Engineer: This nanobody covers a mostly helical surface, with adjoining loops, on a bacterial anti-sigma factor antagonist.

The target sequence is MNFDVTEERGVILIILNGEMVGGPDATALSEKLHDLITDNKKKIMLDMSEVRWMNSSGLGILIGALNTIRKADGNLKLFGLTDKPRHLLKITQLDKVFDICQTKEEAIDQFV

The starting nanobody is QVQLQESGGGLVQAGGSLRLSCAASGTDFDTFLQGWYRQAPGKEREFVATIFHGVNIAYADSVKGRFTISRDNAKNTVYLQMNSLKPEDTAVYYCAVEYLDGSVGVYWGQGTQVTVSS

Predicted complex (target, then binder):
Amino acid sequence: MNFDVTEERGVILIILNGEMVGGPDATALSEKLHDLITDNKKKIMLDMSEVRWMNSSGLGILIGALNTIRKADGNLKLFGLTDKPRHLLKITQLDKVFDICQTKEEAIDQFV
Amino acid sequence: QVQLQESGGGLVQAGGSLRLSCAASGTDFDTFLQGWYRQAPGKEREFVATIFHGVNIAYADSVKGRFTISRDNAKNTVYLQMNSLKPEDTAVYYCAVEYLDGSVGVYWGQGTQVTVSS
Repeated sequence: MNFDVTEERGVILIILNGEMVGGPDATALSEKLHDLITDNKKKIMLDMSEVRWMNSSGLGILIGALNTIRKADGNLKLFGLTDKPRHLLKITQLDKVFDICQTKEEAIDQFV
Repeated sequence: QVQLQESGGGLVQAGGSLRLSCAASGTDFDTFLQGWYRQAPGKEREFVATIFHGVNIAYADSVKGRFTISRDNAKNTVYLQMNSLKPEDTAVYYCAVEYLDGSVGVYWGQGTQVTVSS
């Protein structure tokens, strides 16, 4: 898994690519989130539309991101869930913990 | 094969505390997400708390500030400390582990009853 970071209308967009299955990519994402928080960038959305597979380690990455952002009084939104990540979130009922939007525009609109 | 054994349930008065334990065997749990779920009579099973690597923790809104999940890696045991218990916390509490295979799935323990009287 890798990711790209951009900013739209004051919201940080992190675009996730590949499978969320743990490993060094979790560390890289965590480090990036801490850098963003240090720069007072606390409105963050994850684009998961290119993530076709996620396991329990991948879910741990999402929980870690949520914790990091919430500790700084920020907000995290997810959008673009594909079938496998959506199913994992549903069977664990963590879809009730995350703020999930349908589209990027919906996520941005909810920050303003 | 993953085997989960819950313990620590019982009858307690409102405002009281209980500590649940979930001993796990059959795998290394460093890479698995572990959690607690509960099912009240006539209701669907609901999420309570989850932990990954001892630091990535999530709670249901209904238990935040009252319940604390923790893990002892040396004992392969996950705990749920339940404080300020309310009658609505009455349920069977299940330990769960999310696992990897060709499909997404959850292993469940047998459950332990928690009853909170008013």

Analyst: The structures are computer models, and every effect on binding is predicted from them rather than measured. Numbering runs sequentially along each chain, without an antibody scheme. Each candidate is built on and compared with the baseline, the best design so far.

Engineer: Take serine in place of Tyr59, a CDR2 residue that grazes the target's Val97. Might this candidate bind more poorly?

Analyst: Yes, poorer binding is expected. No reliable bound arrangement emerges, and so faint an original contact doesn't explain why.

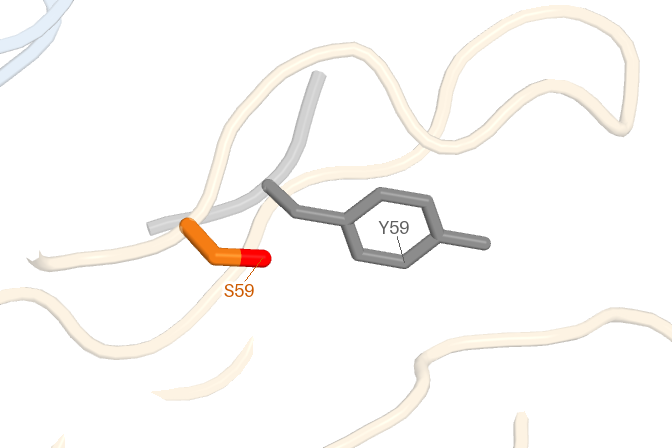
Serine in place of Tyr59, with the old side chain gray and the new one orange; target residues, blue in close-ups, are too distant to appear here. In every panel, a dashed line is a polar contact in that particular model; the description keeps to bonds found in a majority of the models.

Engineer: Consider aspartate in place of Tyr59, plus leucine in place of Val106, which rests against target Ile91 from CDR3. Does affinity go up or down?

Analyst: Neither, the prediction suggests, so the baseline stays. Leu106 still meets Ile91, and Asp59 finds no lasting partner. The binder's Asn56 loses its contacts, while its Ile57 picks up target Ile63, perhaps in compensation.

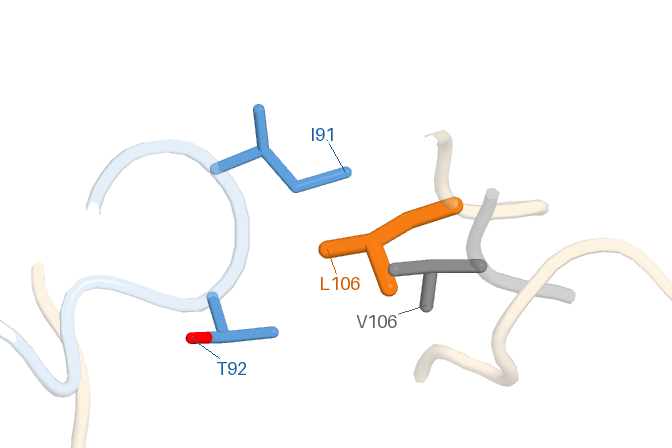
Leucine in place of Val106, with target Ile91 and Thr92.

Engineer: Ala58 in CDR2 brushes the target's Ile63, Leu94 and Val97. How do you rate methionine in its place?

Analyst: Most likely harmful to predicted binding. The candidate has no dependable placement on the target, possibly because the long side chain lacks room.

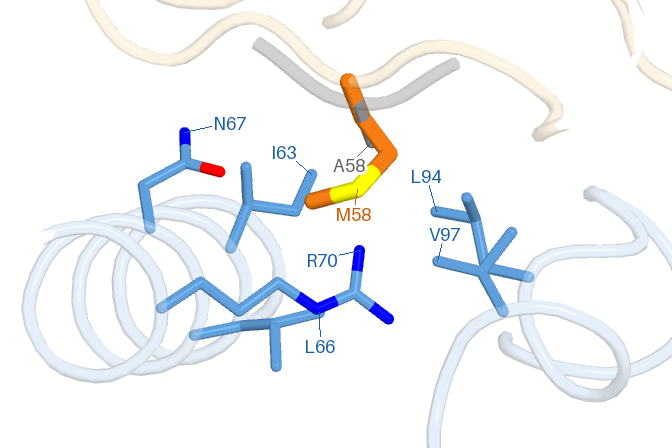
Methionine in place of Ala58, with target Ile63, Leu66, Asn67, Arg70, Leu94 and Val97.

Engineer: In CDR2, Phe52 lies against target Ser57 and Gly60, while Asn56 hydrogen-bonds to the Gly60 backbone and touches target Ile63 and Gly64. Could glutamate in place of Phe52, with tyrosine in place of Asn56, weaken the interaction?

Analyst: Yes, it is predicted to weaken, and the docking becomes uncertain. Glycines leave the helix backbone exposed, and that surface may suit neither added charge nor added bulk, but I can't separate the two replacements.

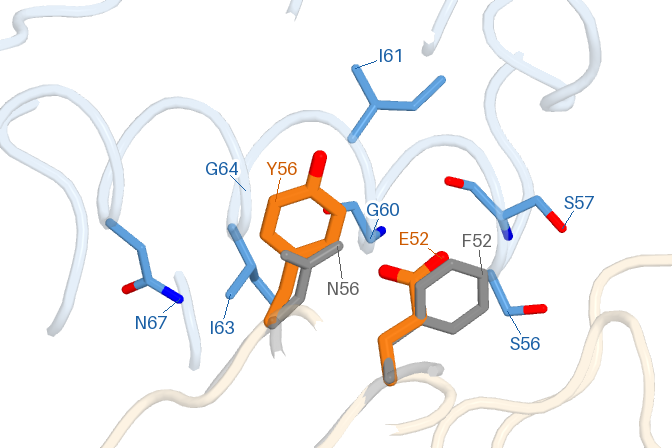
Glutamate in place of Phe52 and tyrosine in place of Asn56, overlaid on the earlier pose near target Ser57, Gly60, Ile63 and Gly64.

Engineer: Asp101 in CDR3 just reaches target Trp53. With phenylalanine in its place, does the binder gain or lose affinity?

Analyst: It loses predicted affinity. An aromatic ring could in principle stack on tryptophan, but no convincing complex supports that here, and the cause of the loss is unclear.

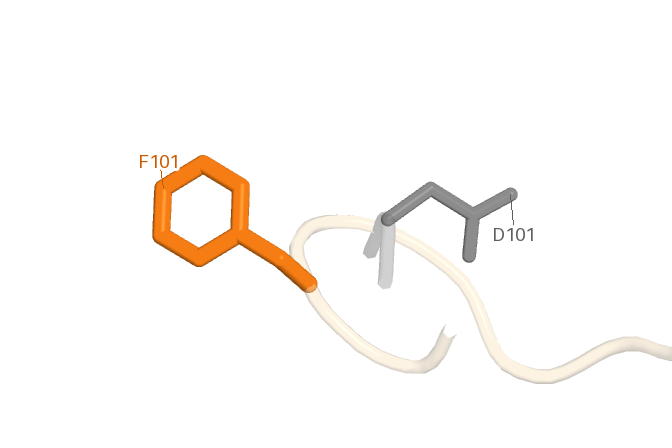
Phenylalanine in place of Asp101, with no target residue near enough to draw.

Engineer: Phe32 in CDR1 skims target Ser56. Does leucine in place of Phe32, together with arginine in place of Asn56 beside target Gly60, affect binding?

Analyst: It seems to: modelled binding weakens, with no clear way of docking. Either replacement could be responsible.

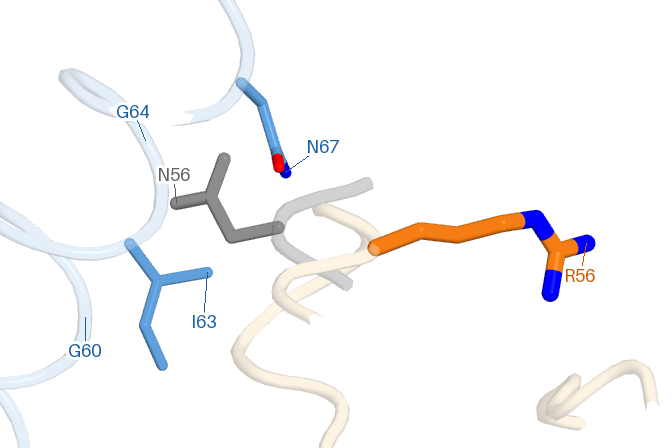
Arginine in place of Asn56, overlaid on the earlier pose near target Gly60, Ile63, Gly64 and Asn67.

Engineer: Leu33 in CDR1 sits against target Leu59 and Ile63, and Gly102 in CDR3 grazes target Trp53. Might histidine in place of Leu33 and isoleucine in place of Gly102 make binding poorer?

Analyst: Yes, that is the expectation, and the geometry is unresolved. Polar histidine may suit the hydrophobic patch badly, or losing glycine may restrict the loop.

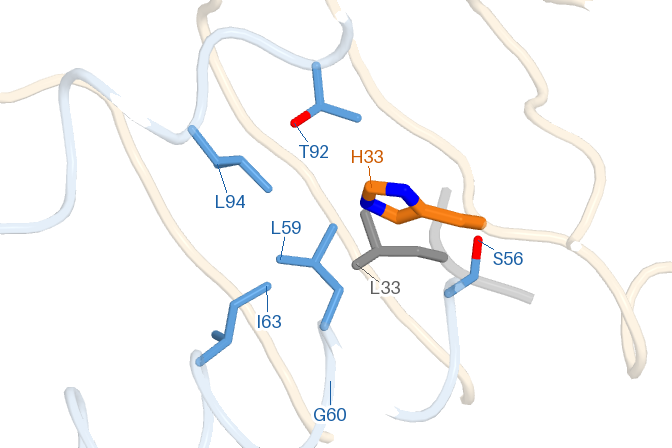
Histidine in place of Leu33, with target residues including Leu59, Ile63, Thr92 and Leu94.

Engineer: Gly105 in CDR3 has only a glancing contact with target Ile91. Does threonine in its place push affinity up or down?

Analyst: Up, by a large predicted margin, and Thr105 joins the baseline. It has no persistent target contact itself. However, binder Leu100 gains a backbone-to-backbone hydrogen bond with target Ser56 and packing against Leu88, while binder Tyr37 and Val104 stop packing against target Thr92 and His87, respectively. Branched threonine allows fewer backbone shapes than glycine, so it may steady CDR3 in a useful conformation.

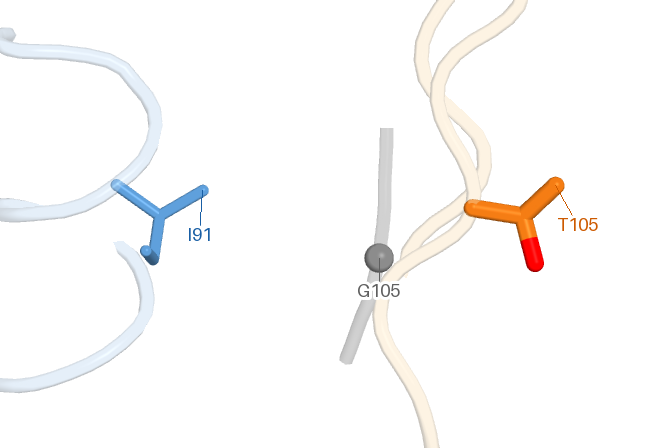
Threonine in place of Gly105, with target Ile91.

Engineer: Its neighbor Val104 now leans on target Ile91. Rate tyrosine in place of Val104.

Analyst: Very harmful to this baseline's predicted binding. Yet Tyr104 hydrogen-bonds to the target's Met54 backbone and contacts its His87, Leu88 and Ile91, while binder Tyr37 and Thr50 gain packing. Leu100 loses its backbone bond to target Ser56, so fitting the ring may disturb the loop in this setting, though the contacts alone don't explain so large a drop.

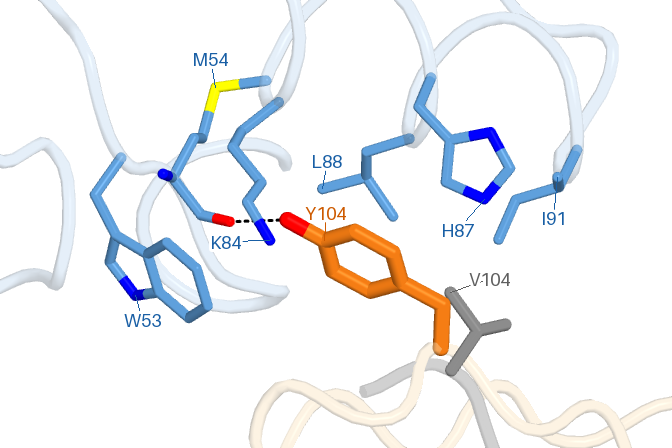
Tyrosine in place of Val104, with target Trp53, Met54, Lys84, His87, Leu88 and Ile91.

Engineer: Binder Asn56 still bonds to target Gly60 and touches Ile63 and Gly64. Could arginine in its place, alone, weaken the interaction?

Analyst: Yes, severely, according to the prediction, which offers no trustworthy complex. A long, charged side chain probably fits poorly so close to the helix.

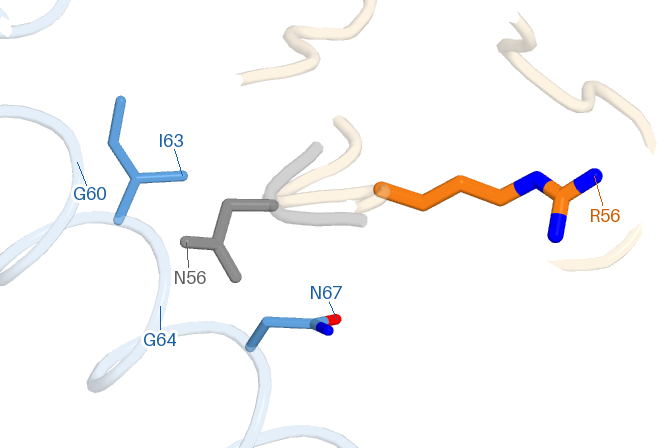
Arginine in place of Asn56, with target Gly60, Ile63, Gly64 and Asn67.

Engineer: Besides its backbone bond, Leu100 in CDR3 nestles against target Ser56 and Leu88. Does tryptophan in place of Leu100 gain or lose affinity?

Analyst: It loses computed affinity. Trp100 keeps those interactions and also reaches the target's Asn55, Ile91 and Thr92, so the contacts don't account for the loss. Touching more of the surface need not mean fitting it better.

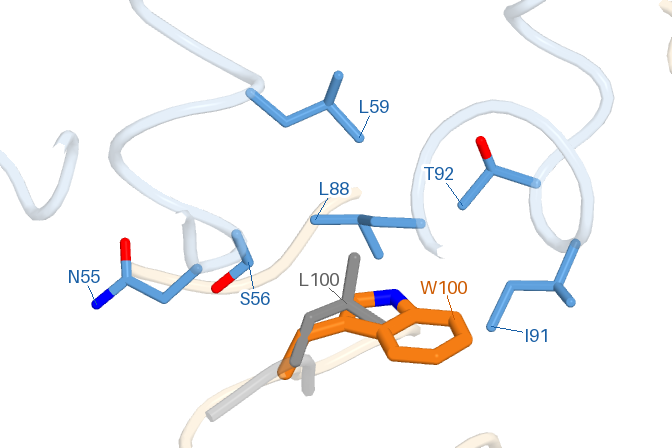
Tryptophan in place of Leu100, with target Asn55, Ser56, Leu59, Leu88, Ile91 and Thr92.

Engineer: His53 in CDR2 has no consistent partner on the target. Does aspartate in its place affect binding?

Analyst: It doesn't appear to in the models, so it isn't kept. Asp53 is similarly unengaged. Binder Ala58 gains packing against target Val97, and binder Asn56 loses its hydrogen bond to Gly60, hinting that this bond is dispensable.

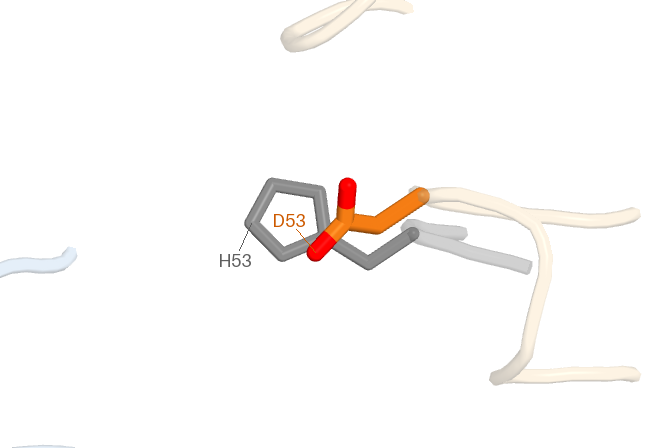
Aspartate in place of His53, with no target residue close enough to show.

Engineer: Binder Asp101 now brushes target Trp53 and Asn55. Might asparagine in its place bind more poorly?

Analyst: No, similar binding is expected, and the baseline stands. Asn101 keeps both light contacts, binder Thr50 gains target Leu94, and binder Asn56 leaves target Gly64. The negative charge seems to matter little here.

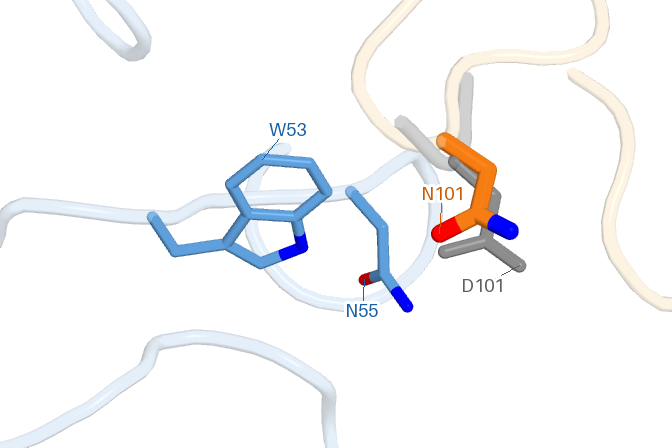
Asparagine in place of Asp101, with target Trp53 and Asn55.

Engineer: The backbone of Thr31 in CDR1 hydrogen-bonds to target Ser56. Which way does affinity move with aspartate in place of Thr31, plus leucine in place of Asn56, the partner of target Gly60, Ile63 and Gly64?

Analyst: Sharply down in the prediction, with no settled binding geometry. The new charge could disturb CDR1, or leucine could fit the helix less well than compact, polar asparagine. Neither effect is isolated.

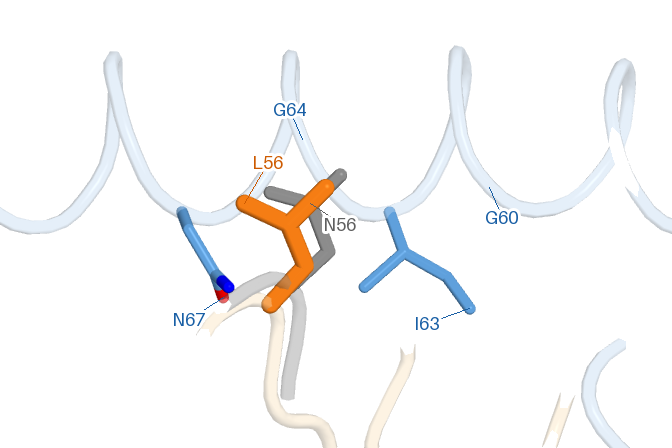
Leucine in place of Asn56, with target Gly60, Ile63, Gly64 and Asn67.

Engineer: How would you rate leucine in place of Val104, the CDR3 residue resting on target Ile91?

Analyst: Most likely very harmful to modelled binding, and the binder can't be placed with confidence. Both residues are hydrophobic, so length or branching may be what matters in this baseline.

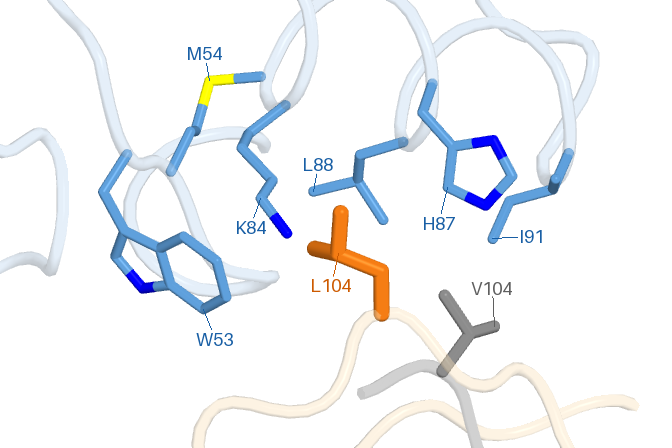
Leucine in place of Val104, with target Trp53, Met54, Lys84, His87, Leu88 and Ile91.

Engineer: Could lysine in place of Leu100, which contacts target Ser56 and Leu88, weaken the interaction?

Analyst: Yes, a large loss is predicted, without a credible bound arrangement. Burying a charge beside Leu88 would probably be costly. Since tryptophan also does worse, the site may need both moderate size and hydrophobicity.

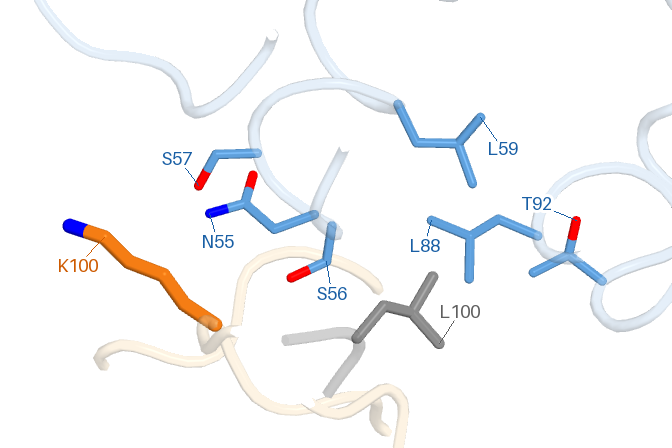
Lysine in place of Leu100, overlaid on the earlier pose near target Asn55, Ser56, Leu59, Leu88 and Thr92.

Engineer: Binder Phe52 covers target Ser56, Ser57 and Gly60, while Glu98 in CDR3 now only grazes target Ser56 and Thr92. With leucine in place of Phe52 and phenylalanine in place of Glu98, is affinity gained or lost?

Analyst: Predicted affinity is gained, and both replacements enter the baseline. Leu52 meets target Ser56 and Leu59, and Phe98 lies against target Ile91 and Thr92. Binder Leu33 and Tyr37 add packing against Thr92 and Gln93, respectively, while binder Asn56 trades its Gly60 hydrogen bond for packing and leaves Gly64. Exchanging a little-used charge for a hydrophobic ring plausibly helps, but the credit belongs to the pair.

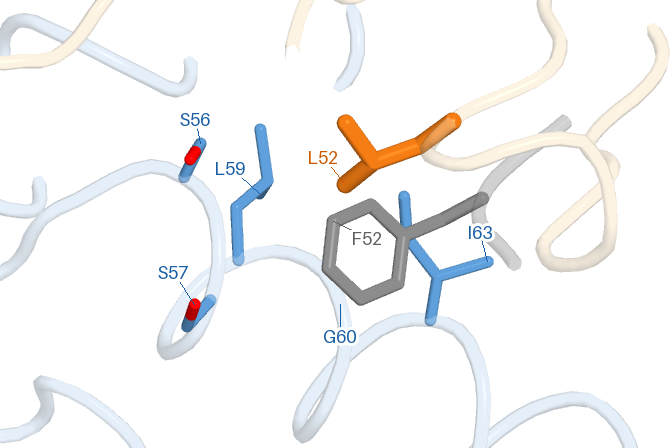
Leucine in place of Phe52, with target Ser56, Ser57, Leu59, Gly60 and Ile63.

Engineer: On this baseline, binder Val104 still contacts target Ile91. Does tyrosine in its place affect binding?

Analyst: It seems to: predicted binding improves, and Tyr104 is kept. It again bonds to the target's Met54 backbone and meets His87, Leu88 and Ile91, now adding Trp53. The earlier tyrosine candidate differs only at binder positions 52 and 98, so those replacements apparently let the ring be accommodated productively.

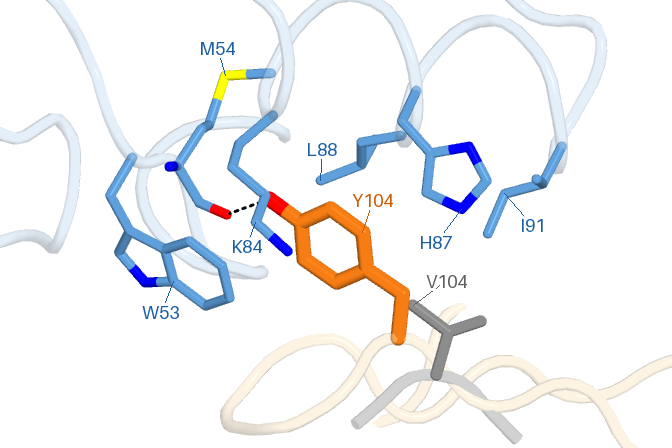
Tyrosine in place of Val104, with target Trp53, Met54, Lys84, His87, Leu88 and Ile91.

Engineer: Which design is best overall?

Analyst: The one carrying Leu52, Phe98, Tyr104 and Thr105. Its predicted binding is far better than the starting nanobody's, and its interface is modelled with confidence.

Its sequence is QVQLQESGGGLVQAGGSLRLSCAASGTDFDTFLQGWYRQAPGKEREFVATILHGVNIAYADSVKGRFTISRDNAKNTVYLQMNSLKPEDTAVYYCAVFYLDGSYTVYWGQGTQVTVSS

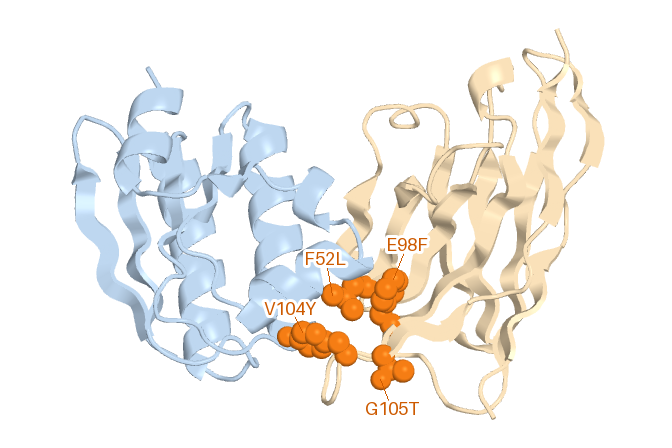
The whole final complex, with the target pale blue, the binder pale orange and the side chains that differ from the start as orange spheres.

Engineer: What does this target want from a binder?

Analyst: The predictions favor hydrophobic cover for the target's Leu59, Leu88, Ile91 and Thr92, supplied by binder leucines at 33, 52 and 100 and a ring at 98. Tyrosine at 104 extends that cover to target Trp53, but helps only in the design with Leu52 and Phe98. Threonine at 105 appears to support the loop indirectly.

In the binder's framework, aromatic Tyr37 and Phe47 cover the target from Thr92 to Val97. Hydrogen bonds link binder Tyr37 to target Thr92, the Arg45 and Phe47 backbones to target Gln93, the Ile57 backbone to target Asn67, and Asp101 to target Ser56.

The predictions also favor keeping the binder's compact Asn56 and Ala58. They disfavor arginine at 56, methionine at 58, lysine or tryptophan at 100 and leucine at 104. Even lightly engaged positions call for care, since serine at 59 and phenylalanine at 101 both lower predicted binding.